Interviewer: The target is a phage-related protein from [Eubacterium] siraeum, possibly a single domain of it: MAKNLIWVKGVLLPPPDIDGYNATRCKTWEPNTGRNAAGTTVGSILCWKYKIELKWSFLTEAQVKSLRNLFENKPDYFAVKFDYDGEYKEITAYSTDLTATGKLYAGSGYYYKSVSINLIER

The starting binder is this nanobody, numbered sequentially along its chain: QVQLVESGGGLVQPGGSLRLSCAASGFTVSDYIMYWVRQAPGKGPEWLSHMLPRSNIKKYTDSVKGRFTISRDNAKNTLYLQMNSLKPDDTAVYYCVALSPDNAFEQYWGQGTQVTVSS

Co-folded model of the target and the binder:
Amino acid sequence: MAKNLIWVKGVLLPPPDIDGYNATRCKTWEPNTGRNAAGTTVGSILCWKYKIELKWSFLTEAQVKSLRNLFENKPDYFAVKFDYDGEYKEITAYSTDLTATGKLYAGSGYYYKSVSINLIER
Amino acid sequence: QVQLVESGGGLVQPGGSLRLSCAASGFTVSDYIMYWVRQAPGKGPEWLSHMLPRSNIKKYTDSVKGRFTISRDNAKNTLYLQMNSLKPDDTAVYYCVALSPDNAFEQYWGQGTQVTVSS
């Protein structure tokens, strides 16, 4: 099976740009994490959460509409299967706004030069 | 019955050239967004280049820009990747991918062709 594929709500997303797939495991700290009067860090990591940044180039208007329908309709939290360092992970996530910029006309219709969205583990 | 069949892979020395072909059937190649994607051993798939439908608009990743050229021949319903100045890091299985311009989730993959660049 090819790696760095991503499924959202059970559907395989289009291949993102090479620099348009970035999966990060982020620390979430306890609310009281900080430095005490001696300058020592206190507190602990509550958990680790995944963040997935996705970017595509040159998607059609219709393709962007299908992505909007996937991300901008209920449910707000959804299943994501993705590759992290060669190992597939499954999480429940929500998305940021889908950003589509640089609209242009090319032969067969309108295209967006740049499309991006972030997925954040619940 | 959509099919994509890649060919033209093989063993080549560093600095050499190869031309990959992707013969399409069951659809018209100029109506789809066509991609070349590669997967090196131990790595994930890497989008390399794509070509927009019914146009000469093309995009390349930085690692292949200037060395690789995507093109299509509508009469033969075939997509090409001309690969020049090959490096050992280009060793991978190369896939042809067709993505529907009407639906972001309708995509077709070929079986891939192996390219090996070594002394």
């Amino acid at each position: 099976m090819a790696k760095n594929l991503i499924w959202v709500k059970g559907v395989l997303l289009p291949p993102p740009d090479i620099d348009g797939y970035n999966a990060t495991r982020c620390k979430t700290w306890e609310p009281n994490t900080g430095r005490n009067a001696a300058g020592t860090t206190v507190g602990s990591i509550l958990c680790w959460k995944y963040k997935i940044e996705l970017k595509w180039s040159f998607l059609t208007e219709a393709q962007v509409k299908s992505l909007r329908n996937l991300f901008e309709n209920k449910p707000d939290y959804f299943a994501v299967k993705f590759d992290y360092d060669g190992e597939y992970k499954e999480i429940t996530a929500y998305s940021t706004d889908l950003t589509a910029t640089g609209k242009l006309y090319a032969g067969s219709g309108y295209y967006y030069k740049s499309v991006s969205i972030n997925l954040i583990e619940r | 019955q959509v099919q994509l069949v890649e060919s033209g892979g093989g063993l080549v020395q560093p600095g050499g050239s190869l031309r990959l072909s992707c013969a399409a059937s069951g659809f018209t190649v100029s109506d789809y967004i066509m991609y070349w994607v590669r997967q090196a051993p131990g790595k994930g798939p890497e989008w390399l280049s794509h070509m927009l439908p019914r146009s000469n608009i093309k995009k390349y990743t930085d690692s292949v820009k200037g060395r690789f050229t995507i093109s299509r021949d509508n009469a033969k319903n075939t997509l090409y990747l001309q690969m020049n100045s090959l490096k050992p890091d280009d060793t991978a299985v190369y896939y042809c991918v067709a993505l529907s311009p009407d639906n972001a989730f309708e995509q077709y993959w070929g079986q891939g062709t192996q390219v090996t660049v070594s002394s």

Designer: All structures and effects on binding here are computed predictions, plausible but not measured.

Interviewer: In the first trial, what happens to binding with Asn103Ile/Ala104Lys in the nanobody?

Designer: It likely drops sharply, so the start remains the running best. In CDR3, Asn103 only grazes the target, but Ala104 nestles against target Pro14, Gln63 and Leu67, with a backbone hydrogen bond to Ser66. The variant has no reliable pose. A long, charged lysine may not suit that snug spot.

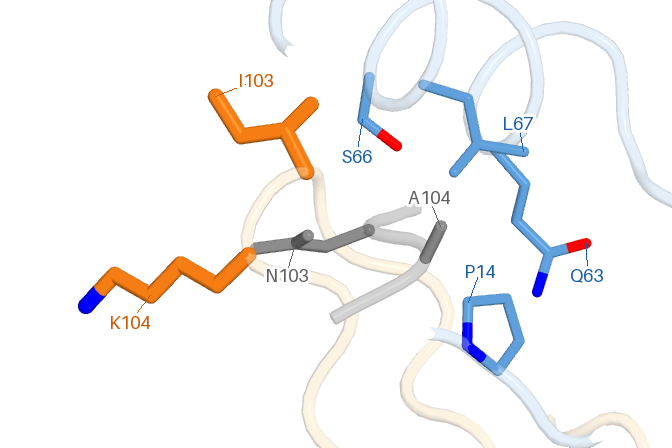
Asn103Ile/Ala104Lys laid onto the starting pose near target Pro14, Gln63, Ser66 and Leu67, with old side chains gray, new ones orange and target residues blue. Here and below, any dashes link polar atoms that lie close in one sampled model; the text follows the consensus of the predictions, so the two can differ.

Interviewer: Is the Leu52Phe/Phe105Lys variant a stronger binder?

Designer: No, it's predicted to be far weaker, with no dependable placement. Leu52, in CDR2, touches target Phe58 and Tyr111. Phe105, in CDR3, lies among target Val11, Leu13, Ser66, Leu67 and Leu70. Putting a charge into that mostly greasy patch is my main suspect, though the mutations come together.

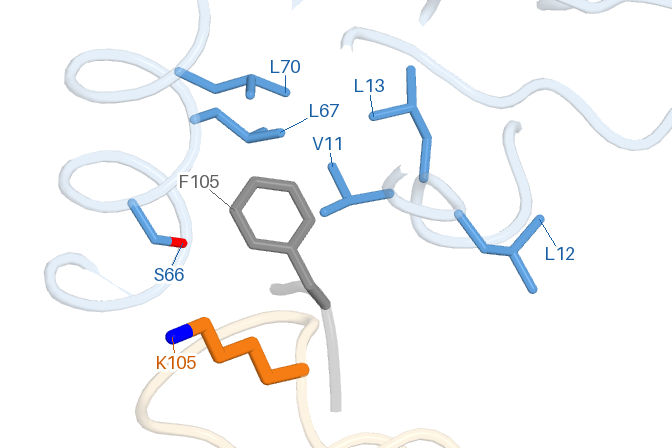
Phe105Lys laid onto the starting pose, near target Val11, Leu13, Leu67 and Leu70.

Interviewer: Does Ala104Leu/Gln107Ala make the binder less effective?

Designer: Yes, much less in the prediction, and the pose is uncertain. Leucine may crowd the space Ala104 occupies. Alanine at 107, also in CDR3, lacks the side chain that rests on target Leu12 and hydrogen-bonds to the backbone of Leu13. Either could matter.

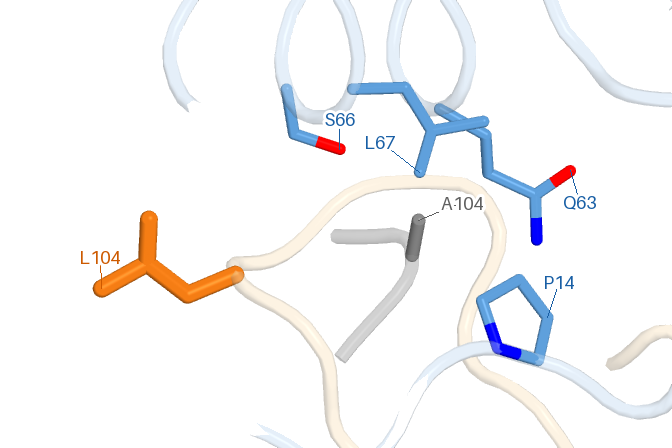
Ala104Leu laid onto the starting pose, near target Pro14, Gln63, Ser66 and Leu67.

Interviewer: How does Ser100Leu/Pro101Asn change affinity?

Designer: It probably lowers it greatly. These CDR3 residues hydrogen-bond through their backbones, Ser100 to target Gln63 and Pro101 to target Thr60. No convincing pose emerges for the variant. Such bonds depend on loop shape, which added bulk or the loss of a rigid proline could disturb.

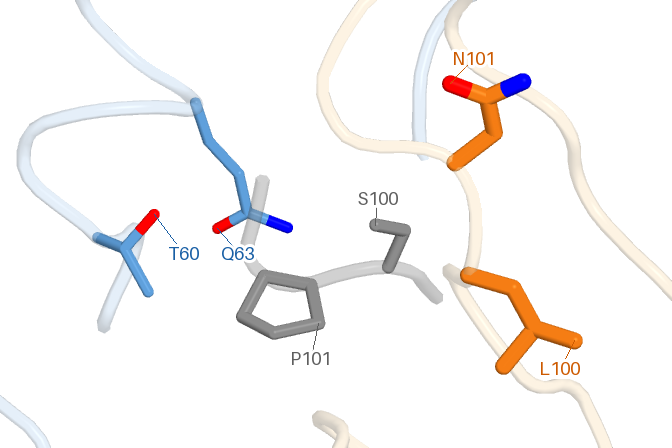
Ser100Leu/Pro101Asn laid onto the starting pose, near target Thr60 and Gln63.

Interviewer: Does Pro53Ile/Leu99Thr hurt or help?

Designer: Neither, by the prediction, so the start stays. In CDR2, isoleucine at 53 skims target Ser108 and Tyr111 just as proline does. In CDR3, position 99 trades a nonpolar contact with target Pro14 for a hydrogen bond to Gln63, while the binder's Phe105 picks up Pro14. The exchange may simply balance out.

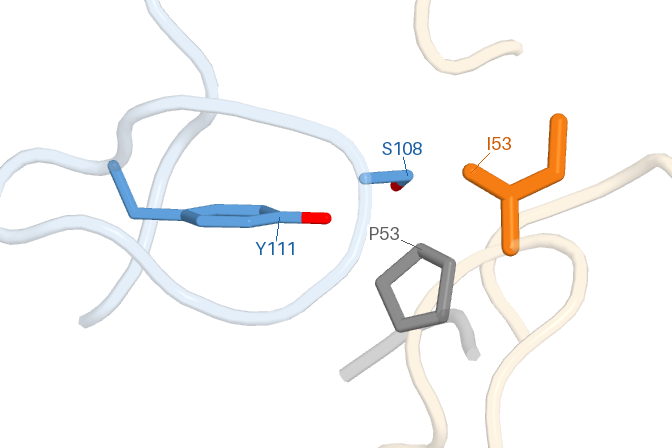
Pro53Ile beside target Ser108 and Tyr111.

Interviewer: Would dropping Asn103Gln/Ala104Gly from the panel mean missing a better binder?

Designer: No, binding is expected to decline, and the pose is doubtful. Glutamine lengthens a side chain that only brushes target Gln63 and Ser66. Glycine removes the methyl group beside target Pro14 and Leu67 and may loosen the loop.

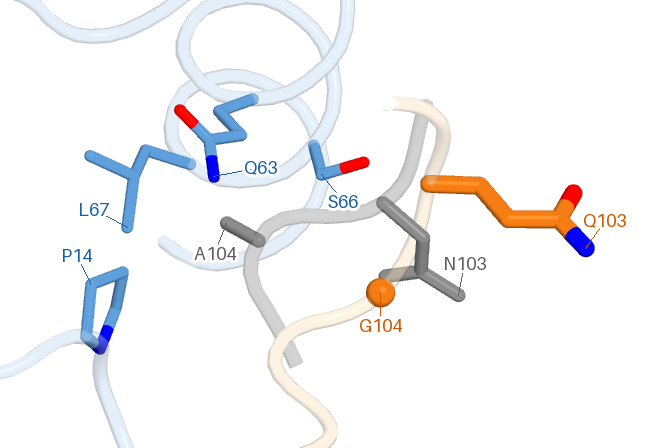
Asn103Gln/Ala104Gly near target Pro14, Gln63, Ser66 and Leu67.

Interviewer: What happens to binding with Ile33Tyr/Ser100Pro?

Designer: It likely goes down, with no trustworthy pose. Ile33, in CDR1, makes only glancing contact with target Thr60 and Gln63, and tyrosine may be too large there. Proline could also bend the backbone with which Ser100 holds target Gln63. I can't separate the two.

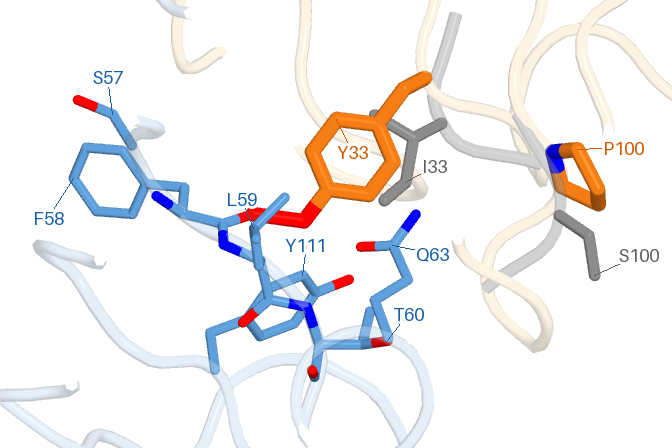
Ile33Tyr/Ser100Pro near target Phe58, Thr60, Gln63 and Tyr111.

Interviewer: Is Arg54Pro/Gln107Trp a stronger binder?

Designer: Yes, it's predicted to be stronger, and it becomes the running best. Arg54, in CDR2, hardly reaches target Ser108, whereas proline sits against target Phe58 and Tyr111. Trp107 gives up glutamine's hydrogen bond but covers target Pro15 as well as Leu12. Both put rings against nonpolar surface, which plausibly explains the gain.

The binder also shifts. Its Tyr35, Trp47 and Phe105 gain target Pro15, Leu5 and Pro14 respectively, while its framework residues Gln39 and Pro45 lose contacts near the target's N-terminus.

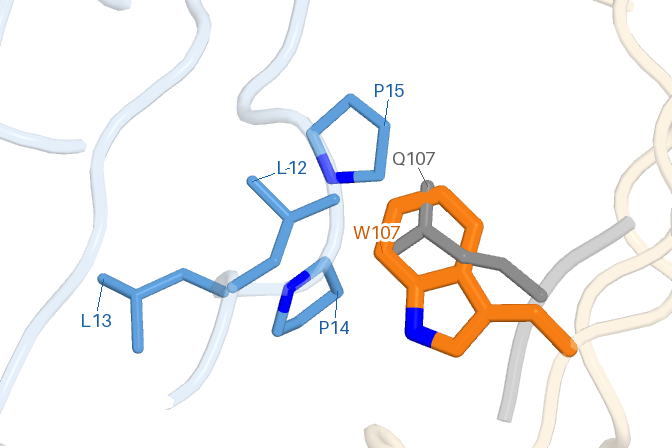
Gln107Trp beside target Leu12, Leu13, Pro14 and Pro15.

Interviewer: Does Asp102Leu/Asn103Gly make that binder less effective?

Designer: Yes, the prediction is far poorer, and the placement becomes unreliable. These CDR3 residues only graze target Ala62, Gln63 and Ser66, so their contacts don't explain it. They may help shape the loop that presents the binder's Ala104 and Phe105.

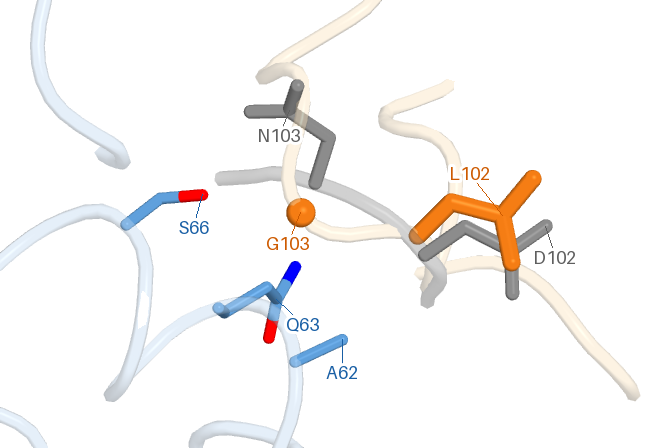
Asp102Leu/Asn103Gly near target Ala62, Gln63 and Ser66.

Interviewer: How does Ser55Tyr/Ser100Thr change affinity?

Designer: It probably leaves it about unchanged, so the running best stays. In CDR2, tyrosine at 55 leans on target Phe58, which serine scarcely reaches, and Thr100 keeps the backbone bond to target Gln63. The binder's Trp107 loses target Leu12, however, perhaps offsetting the new contact.

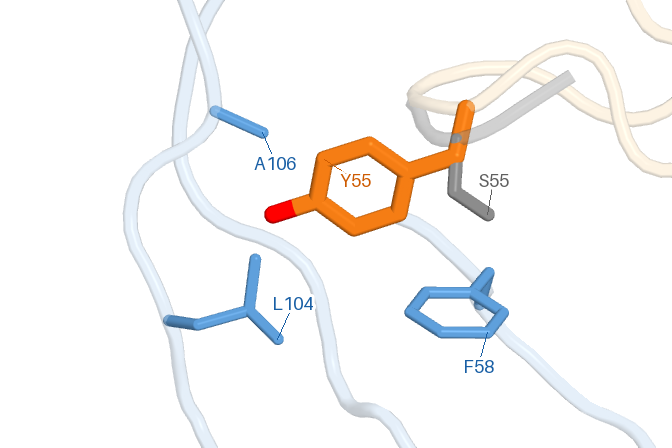
Ser55Tyr near target Phe58, Leu104 and Ala106.

Interviewer: Does His50Met/Ser55Trp hurt or help?

Designer: It's predicted to help, and this is the new running best. Met50, in CDR2, touches target Asp17 and Ile18 as histidine does, though its flexible, nonpolar chain may fit better. Trp55 spans target Phe58 and Leu104, plausibly burying more hydrophobic surface than serine can. The binder's Trp47 also gains target Asn4, and its Leu52 gains target Ser57. The credit belongs to the pair.

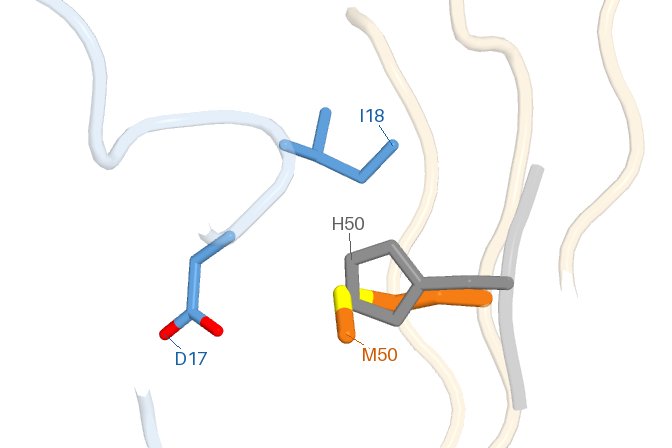
His50Met beside target Asp17 and Ile18.

Interviewer: Would dropping Tyr35Ile/Leu52Tyr mean missing a better binder?

Designer: Yes, keep it. It's expected to bind better and takes over as the running best. Leu52 touches target Ser57; tyrosine keeps that, adds Phe58 and hydrogen-bonds to Asp17. In CDR1, isoleucine at 35 gives up a hydrogen bond to the backbone of target Pro15 and most of the contact there.

Elsewhere, the binder's Pro45 forms a backbone-to-backbone bond with target Lys3 and its Pro53 meets target Tyr111, while its Trp55 leaves target Phe58. I suspect Tyr52 drives the gain, since a ring with a hydroxyl suits that mixed aromatic and acidic surface.

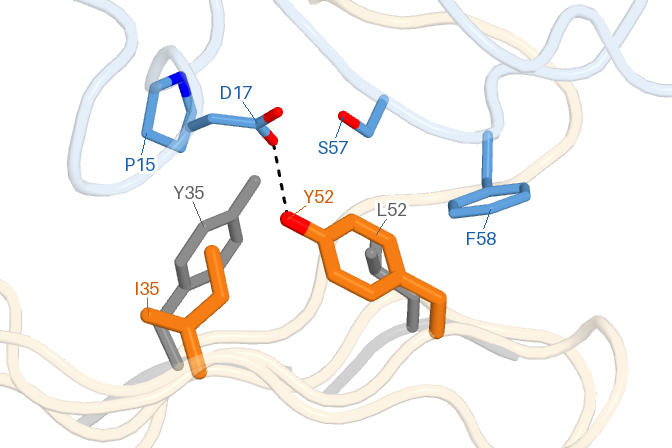
Tyr35Ile/Leu52Tyr near target Pro15, Asp17, Ser57 and Phe58.

Interviewer: What happens to binding with Trp55Leu/Ala104Trp?

Designer: It likely falls steeply. Leu55 loses target Leu104 and only brushes Phe58. The binder's Trp104 reaches target Trp56 but loses the backbone bond to Ser66, and its neighbor Phe105 comes away from target Leu67 and Leu70. The large ring may pry the loop off the target's helix.

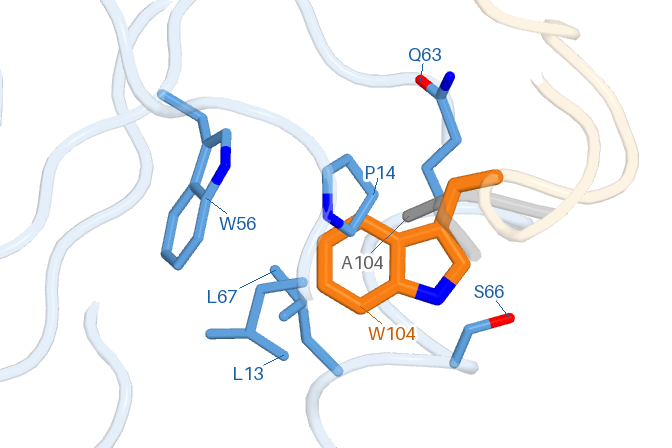
Ala104Trp among target Pro14, Trp56, Gln63, Ser66 and Leu67.

Interviewer: Is Met50His/Pro54Gly a stronger binder?

Designer: No, it's modelled as much weaker. His50 keeps target Ile18 but loses Asp17, and Gly54 has no lasting contact where proline meets target Phe58 and Tyr111. The binder's Trp55 takes up those aromatic residues, but its Pro45 loses the bond to target Lys3. Glycine may also leave CDR2 too flexible.

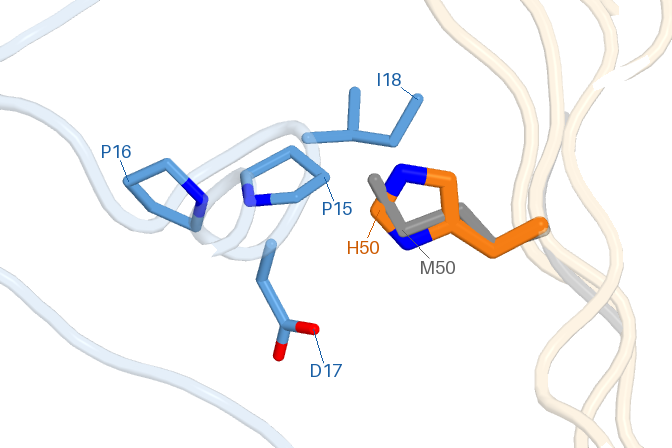
Met50His near target Pro15, Pro16, Asp17 and Ile18.

Interviewer: Does Ser100Pro/Pro101Val make the binder less effective?

Designer: Yes, far less, as computed. Yet both backbone bonds, to target Gln63 and Thr60, survive. Val101 adds contact with Thr60, and the binder's tryptophans gain contacts near the target's N-terminus. The contacts don't account for the loss, though moving the proline might strain the loop.

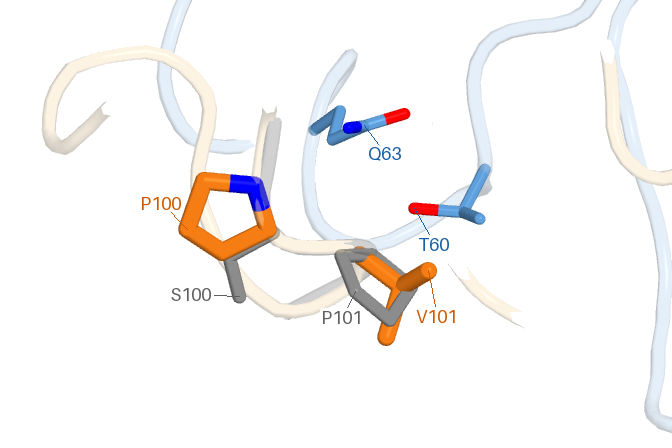
Ser100Pro/Pro101Val beside target Thr60 and Gln63.

Interviewer: How does Pro54Asp/Phe105Thr change affinity?

Designer: It probably lowers it a great deal. Asp54 hydrogen-bonds to target Ser108 but abandons Phe58 and Tyr111. Thr105 retains only target Val11 from the broad patch phenylalanine covers. The binder's Met50 contacts and Pro45 bond also disappear. New hydrogen bonds from its Trp47 apparently can't make up for so much lost nonpolar contact.

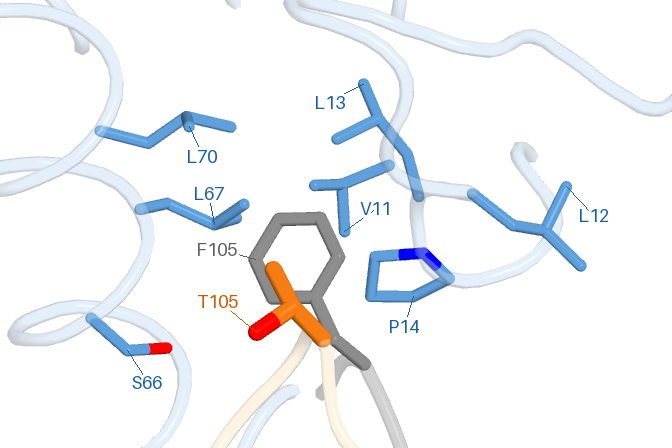
Phe105Thr near target Val11, Leu13, Pro14, Leu67 and Leu70.

Interviewer: Does Tyr52Phe/Ala104Gly hurt or help?

Designer: It's predicted to hurt badly. Phe52 still lies against target Ser57 and Phe58 but has no hydroxyl for Asp17. Gly104 holds none of alanine's contacts steadily, and the binder's Pro45 loses its bond to target Lys3. A hydroxyl and a methyl are small deletions, but either may be costly here.

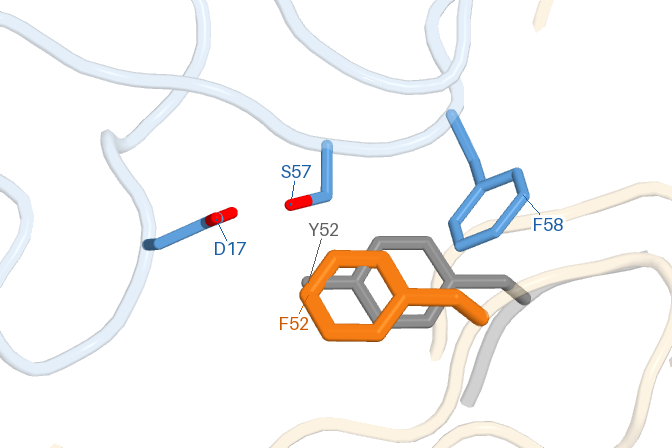
Tyr52Phe near target Asp17, Ser57 and Phe58.

Interviewer: Would dropping Ser100Gln/Trp107Met mean missing a better binder?

Designer: No, predicted binding declines. Gln100 keeps the backbone bond to target Gln63, and Met107 still touches target Leu12 and Pro15, so the contacts offer little explanation. Methionine may cover that surface less fully than a broad, flat ring.

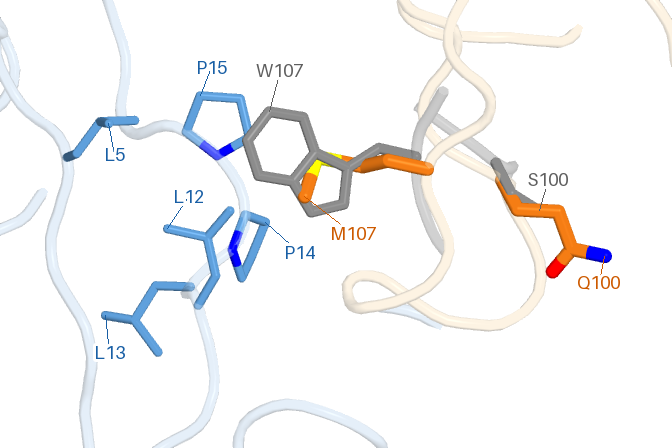
Ser100Gln/Trp107Met near target Leu5, Leu12, Pro14 and Pro15.

Interviewer: Which design is best overall?

Designer: The one carrying Tyr35Ile/His50Met/Leu52Tyr/Arg54Pro/Ser55Trp/Gln107Trp. It's predicted to bind far better than the start, with a confidently modelled interface.

Its sequence is: QVQLVESGGGLVQPGGSLRLSCAASGFTVSDYIMIWVRQAPGKGPEWLSMMYPPWNIKKYTDSVKGRFTISRDNAKNTLYLQMNSLKPDDTAVYYCVALSPDNAFEWYWGQGTQVTVSS

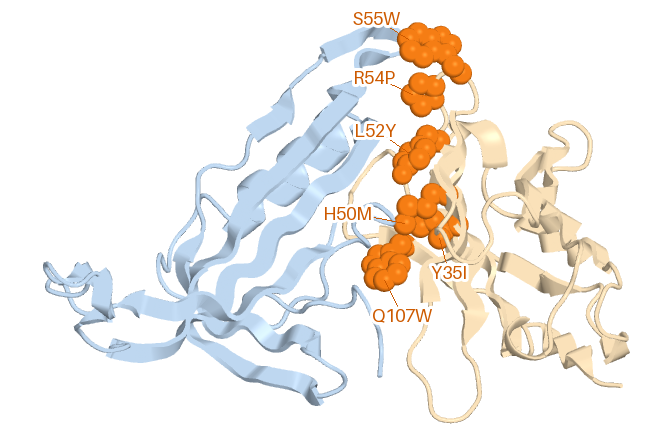
The final complex, with the target pale blue, the binder pale orange and side chains that differ from the start as orange spheres.

Interviewer: So what does this target want from a binder?

Designer: The predictions favor nonpolar contact from two loops, though paired mutations make each position's role an inference. In CDR3, they favor Phe105 against target Val11, Leu13, Leu67 and Leu70, a small Ala104 beside it, and Trp107 over target Leu12 and Pro15. Serine or threonine at 100, followed by Pro101, suits the backbone bonds to target Gln63 and Thr60.

In CDR2, they favor Pro54 against target Phe58 and Tyr111, Trp55 on target Leu104, and Met50 by target Ile18. Target Asp17 gets polar partners: a hydrogen bond from the binder's Tyr52 and a salt bridge from its Lys59.

They argue against polar or charged residues at binder position 105, anything larger or smaller than alanine at 104, and glycine or aspartate at 54. They also discourage reshaping positions 100 to 103, even where those residues hardly meet the target.